Client: The target is a MAE-28990/MAE-18760-like HEPN domain-containing protein from Rhizobium, possibly just one domain of it: MQPEVGPHPTLRDLASEIGTVQVYWSYLEAEMRRQLLEGDDRQPDRTPVVYRWRTFIRRALDPATCEELTERLDGIARWRNLLAHGIRSTSANPWQEASAFVECAGFDGVIHRLSIGEIRSLAEEIDRFRRVIRR

The starting binder is a nanobody, numbered sequentially along its chain: EVQLVESGGGLVQPGGSLRLSCVGSGRISRILSTGWYRQAPGQEPEFLARITLDGYTVYADSVKGRFTISRDLAKSTVYLQMDYLKPEDTAVYYCNARLFTPRDDAWGQGTQVTVSS

This is the structural model for those sequences.
Amino acid sequence: MQPEVGPHPTLRDLASEIGTVQVYWSYLEAEMRRQLLEGDDRQPDRTPVVYRWRTFIRRALDPATCEELTERLDGIARWRNLLAHGIRSTSANPWQEASAFVECAGFDGVIHRLSIGEIRSLAEEIDRFRRVIRR
Amino acid sequence: EVQLVESGGGLVQPGGSLRLSCVGSGRISRILSTGWYRQAPGQEPEFLARITLDGYTVYADSVKGRFTISRDLAKSTVYLQMDYLKPEDTAVYYCNARLFTPRDDAWGQGTQVTVSS
């Protein structure tokens, strides 16, 4: 058994990247909540914020802009939902190059393997989207 | 839409080298990662290598040490350098892009690689 952390990503590093996805998603939801309040949305808070925000922008923005934002949001939401609800296994060996990944699936049972690099890229895209919608 | 076009396949002698290219066009900013697969007649498709937007690479054990994936962001191109080719590397090679969008992955049409003396 090796006594120290090796030169490649660990399970803790993988968990950290998954956690960053969740943190950036929460920041995105906070921005959506801010916009809903500013837009005078008085609906009860039992409906998911992302759903309410999609409905809000259909009223507030031109159809082309709304379609673009909705498609981008649907893409990042697909992957985030798999990471939040669908993890089936994790792997990381700090002594083996490129061994850090998760396997996840939705209700269709199809397994998706996401490397730690892909999870990192997803986190950055979520935060980029949050910055886009602040305007 | 993302479109992928592979090139660089051909006939090569055992022990030789070949570099495949995958050129992306369209909404390429929506690409999460790009990878290479191959399929020989009568066999299941085989994952070879994948590179993420931030440069992280993953290789199948069967090609580690012989194949190298890389990308040139300015040219919107992902490469697969294949060295020490063997007859069992003969296959159609496909480029694949995993996307941030709700659509299925994007696939190229494939390029044939034949390793024969």

Where does it sit?

Consultant: On a mostly helical surface around the target's Glu71 to Leu82 and Ile116 to Arg128, with a neighboring strand and loops. All structures and binding effects here are computed estimates, untested by experiment. Each candidate is compared with the baseline, the best design so far.

Client: With p.Tyr56Glu, does the binder become less sticky?

Consultant: Yes, much less, by prediction. In CDR2, Tyr56 rests against the target's Ser115, Ile116 and Gly117. Glutamate trades that broad ring for a charge, and no reliable pose emerges, suggesting that the ring's packing matters.

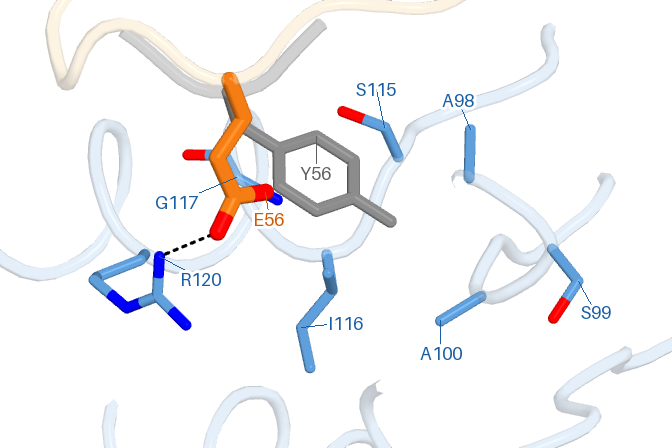
p.Tyr56Glu near the target's Ser115, Ile116 and Gly117, with the old side chain gray, the new one orange and target residues blue. Each close-up shows one of several predicted models, with close polar atoms joined by dashes; the text counts only contacts that most of the models share.

Client: Should p.Asp54Thr bind worse than the baseline?

Consultant: Yes, it is expected to bind worse. Asp54, also in CDR2, forms a salt bridge with the target's Arg120. Neutral threonine cannot supply that charge pairing, a likely cost, though its placement is uncertain.

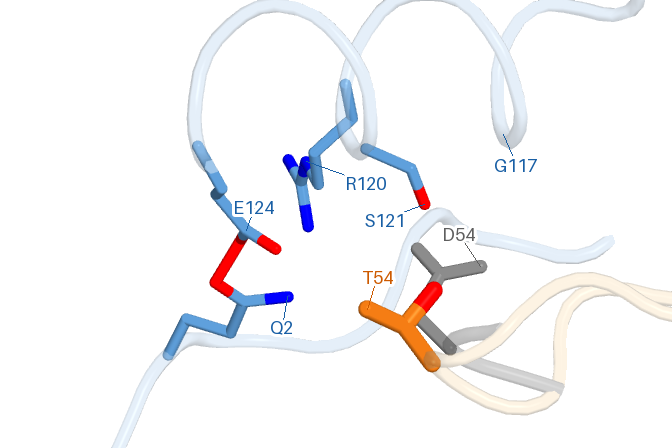
p.Asp54Thr with the target's Gly117, Arg120 and Ser121.

Client: Would binding be better or worse after p.Arg98Ala?

Consultant: Far worse, the prediction says. Arg98 in CDR3 lies against the target's Trp79 and Leu114, hydrogen-bonds to its Arg113 backbone and forms a salt bridge with its Glu118. Alanine has neither the reach nor the charge for this, and the complex has no dependable arrangement.

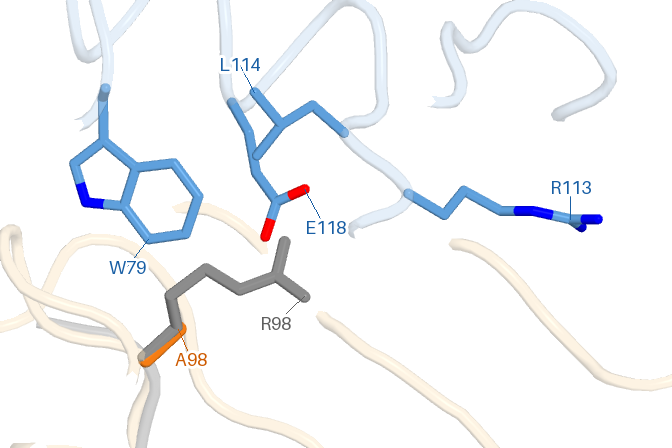
p.Arg98Ala laid onto the earlier design's pose, with the target's Trp79, Arg113, Leu114 and Glu118.

Client: Does p.Leu53Ala make it less sticky?

Consultant: No, it is predicted to be stickier, and it becomes the baseline. Leu53 in CDR2 only grazes the target's Ser121 and Arg128, and alanine makes no consistent contact. The binder's Pro102 also loses its packing against the target's Glu71. These contacts do not explain the gain.

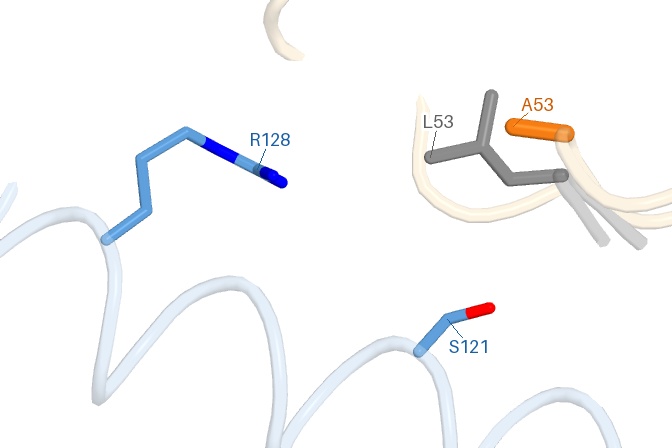
p.Leu53Ala with the target's Ser121 and Arg128.

Client: Should p.Leu99Met bind worse than this new baseline?

Consultant: No, about the same is expected, so leucine stays. This CDR3 residue hydrogen-bonds to the target's Trp79 through its backbone, which methionine does equally. The neighboring Phe100 loses a backbone bond to the target's Ile76, with no evident penalty.

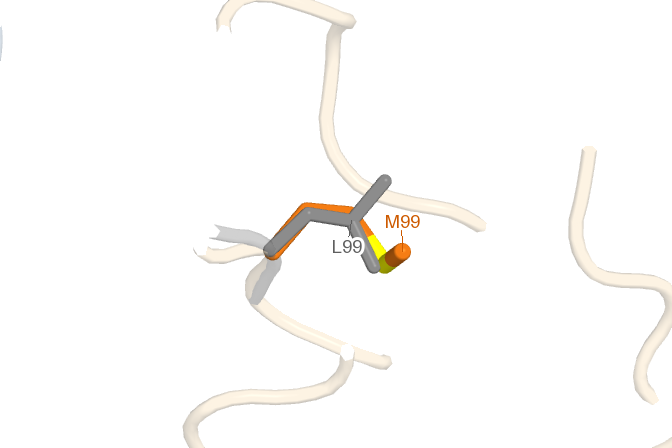
p.Leu99Met, with no target residue close enough to be drawn.

Client: Better or worse after p.Thr57Ile?

Consultant: Neither, the modelled binding is similar, and threonine stays. Both side chains at this CDR2 position merely brush the target's Ala98, so extra hydrophobicity probably has little to work with.

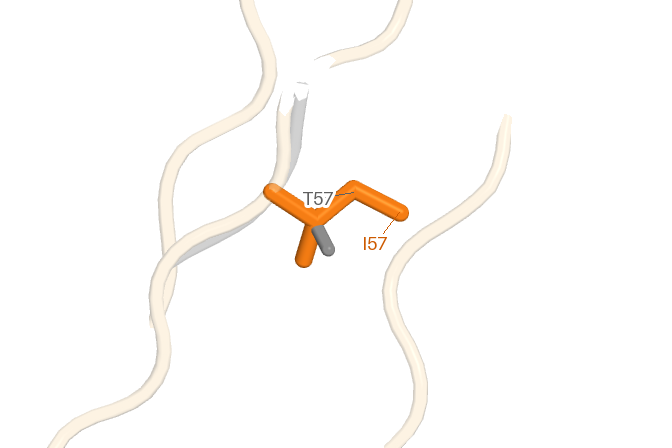
p.Thr57Ile, with no target residue within drawing range.

Client: With p.Tyr56Gln, does the binder lose stickiness?

Consultant: Yes, a large loss is predicted, with no trustworthy pose. Glutamine is neutral, so glutamate's charge cannot be the whole story at this position. Both remove the ring that covers the target's Ser115 to Gly117, which is the likelier cause.

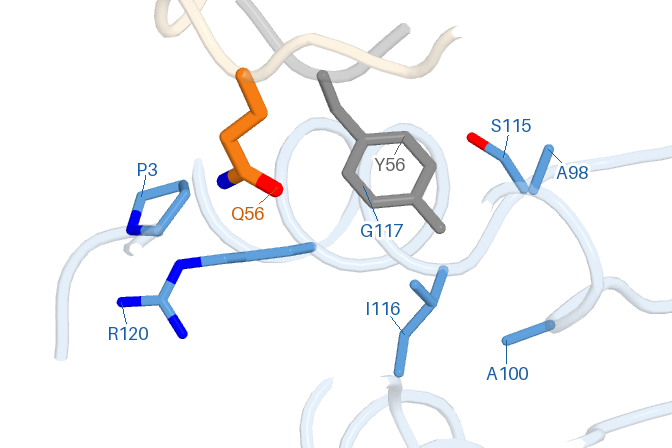
p.Tyr56Gln with the target's Ser115, Ile116, Gly117 and Arg120.

Client: Should p.Leu32Tyr bind worse than the baseline?

Consultant: Yes, far worse by computation. Leu32 in CDR1 nestles against the target's Glu118 and Ser121. With tyrosine the binder finds no convincing position, perhaps because a longer, rigid ring does not fit the space that leucine fills.

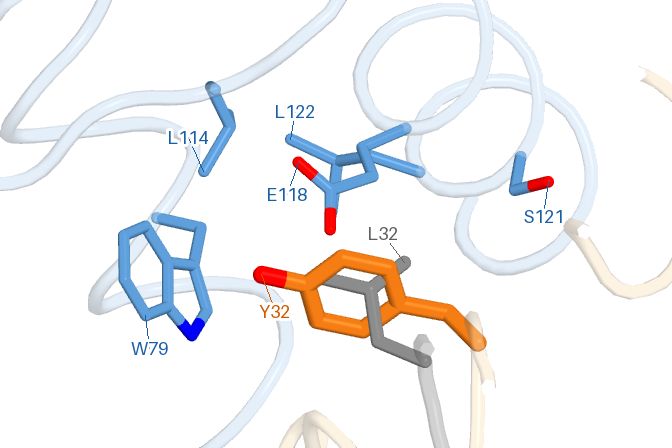
p.Leu32Tyr with the target's Trp79, Glu118, Ser121 and Leu122.

Client: Would it bind better or worse after p.Thr52Ala?

Consultant: Better, as modelled, and this becomes the baseline. Alanine keeps this CDR2 position's packing against the target's Gly117 and Glu118. Meanwhile the binder's Asp54 gains contact with that same Gly117 and a backbone hydrogen bond to the target's Ser121. Removing threonine's branch plausibly lets the loop settle closer to the helix.

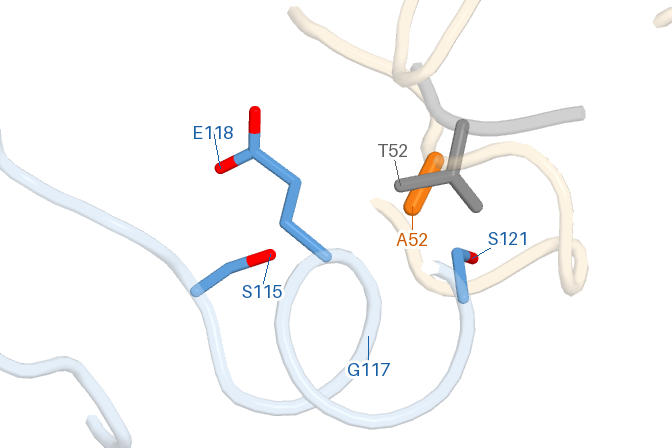
p.Thr52Ala with the target's Ser115, Gly117, Glu118 and Ser121.

Client: Is the p.Ser33Thr variant less sticky?

Consultant: Yes, it is predicted to be much less so. Ser33 in CDR1 touches and hydrogen-bonds to the target's Glu118. Threonine retains a hydroxyl yet yields no reliable pose, hinting that even an added methyl crowds this spot.

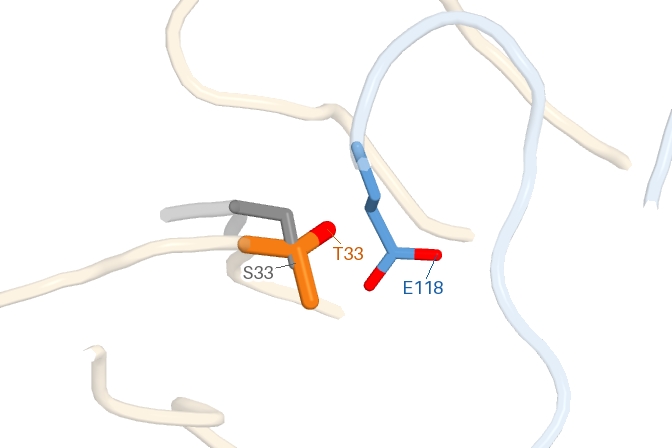
p.Ser33Thr with the target's Glu118.

Client: Should p.Ala52Ser bind worse than the baseline?

Consultant: No, it should be about the same by prediction, so alanine stays. Serine sits against the target's Gly117 and Glu118 just as alanine does. That suggests the original threonine's drawback is its branched bulk rather than its hydroxyl.

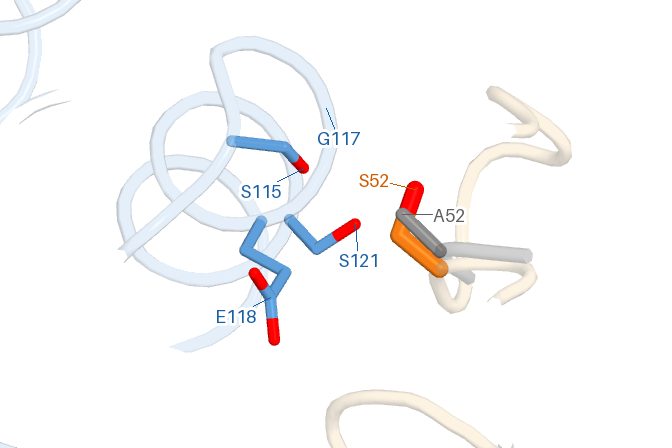
p.Ala52Ser with the target's Gly117 and Glu118.

Client: Better or worse after p.Ser33Tyr?

Consultant: Far worse, in the model, and the binding arrangement is unresolved. Tyrosine would carry its hydroxyl well beyond where serine meets the target's Glu118. Together with the threonine result, this points to a tight space suited to a very small hydrogen-bond donor.

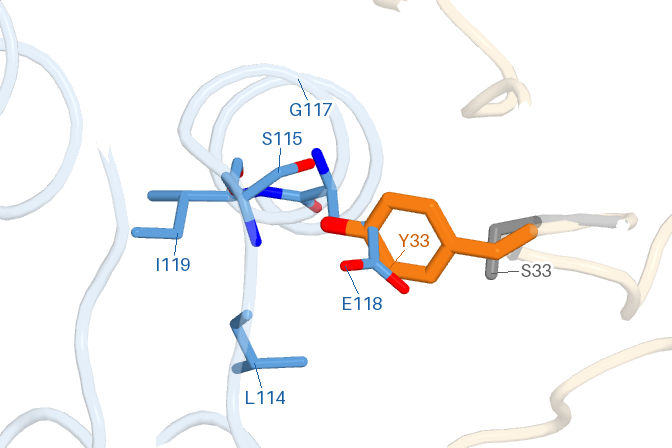
p.Ser33Tyr laid onto the earlier design's pose, with the target's Leu114, Gly117, Glu118 and Ile119.

Client: Does p.Tyr59Phe make the binder less sticky?

Consultant: No, it is predicted to be about equally sticky, and tyrosine stays. Either ring at this CDR2 position only skims the target's Glu97 and Ala98, so the hydroxyl seems dispensable. The binder's Tyr56 picks up a hydrogen bond to the target's Ala100 backbone, without a clear benefit.

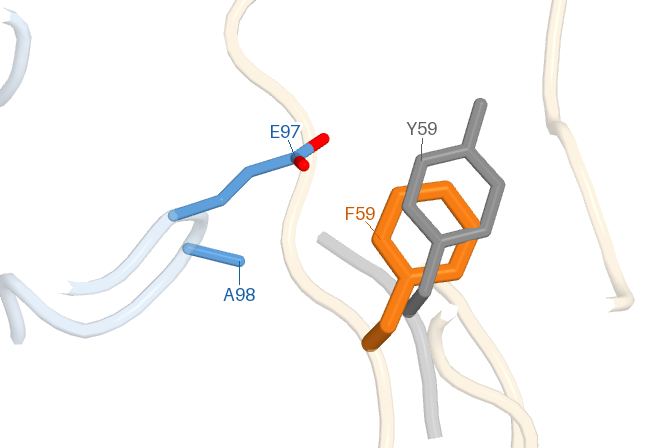
p.Tyr59Phe with the target's Glu97 and Ala98.

Client: Should p.Asp54Thr bind worse than the baseline now that Ala52 and Ala53 are in place?

Consultant: Yes, the expectation is far worse. Threonine keeps the backbone bond to the target's Ser121, still touches its Arg120 and adds a hydrogen bond to its Gly117 backbone. The binder's Tyr56 also gains packing on the target's Val5 and Ala98. But the salt bridge to Arg120 is gone, and the new contacts apparently cannot replace it.

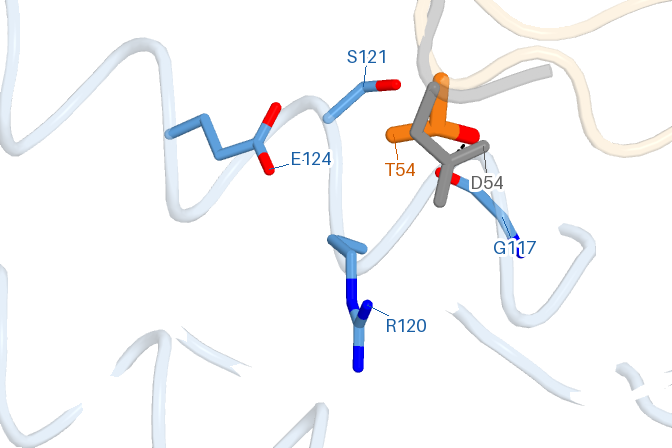
p.Asp54Thr with the target's Gly117, Arg120, Ser121 and Glu124.

Client: Would binding be better or worse after p.Thr101Asp?

Consultant: Better, by prediction, making it the baseline. Thr101 in CDR3 leans on the target's Glu71, whereas aspartate sits against its Gly75 and forms a salt bridge with its Arg78. The binder's Pro102 now packs against that arginine too, and framework Lys64 bonds to the target's Glu97 backbone. The binder's Arg30 also moves away from the like-charged Arg72 of the target. Better charge matching probably drives the gain.

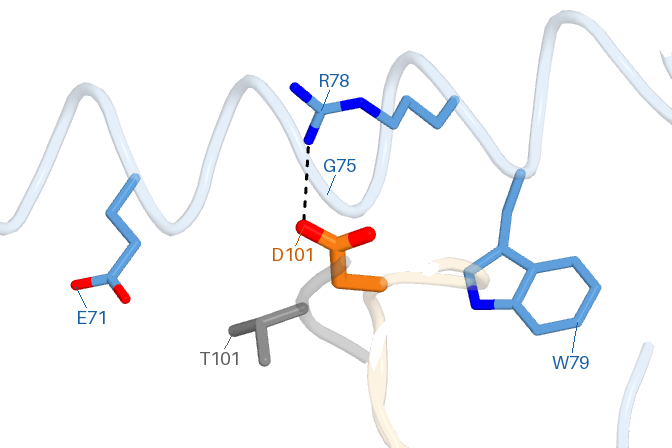
p.Thr101Asp with the target's Glu71, Gly75, Arg78 and Trp79.

Client: With p.Ala53Arg, does the binder become less sticky?

Consultant: No, computed stickiness is about equal, and alanine stays. Alanine hardly reaches the target's Ser121, while arginine brings a positive charge near its Arg128 at no clear cost. Since this long side chain is tolerated, size alone is unlikely to explain why alanine outperforms leucine here.

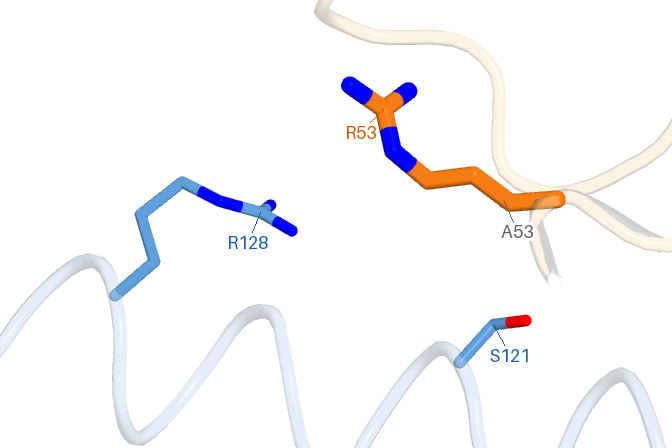
p.Ala53Arg with the target's Ser121 and Arg128.

Client: Which design comes out best overall?

Consultant: The one carrying p.Thr52Ala+p.Leu53Ala+p.Thr101Asp. It is predicted to bind far better than the starting nanobody, with a confidently modelled interface.

Its sequence is: EVQLVESGGGLVQPGGSLRLSCVGSGRISRILSTGWYRQAPGQEPEFLARIAADGYTVYADSVKGRFTISRDLAKSTVYLQMDYLKPEDTAVYYCNARLFDPRDDAWGQGTQVTVSS

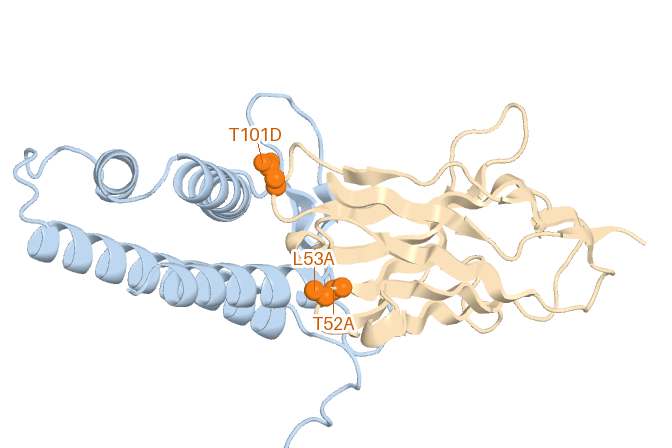
The whole final complex, with the target pale blue, the binder pale orange and the side chains that differ from the start as orange spheres.

Client: What does this target want from a binder?

Consultant: The predictions favor a close fit around the target's Gly117 and Glu118. On the binder, that means a small hydrogen-bonding serine at 33, leucine at 32, a small unbranched residue at 52 and the ring of Tyr56. They also favor matched charges: binder Arg98 with target Glu118, binder Asp54 with target Arg120, and binder Asp101 with target Arg78.

The binder's Phe100 packs against the target's Ser121, Leu122 and Glu125, and its Arg27 and Arg30 pair with the target's Glu71, but no candidate mutates these. Binder positions 57, 59 and 99 tolerate the substitutions tried, and at 53 alanine or arginine fares better than leucine appears to.

The modelling argues against enlarging binder residues 32 or 33, restoring a branch at 52, replacing the ring at 56 with a flexible polar side chain, or giving up the salt bridges at 54 and 98.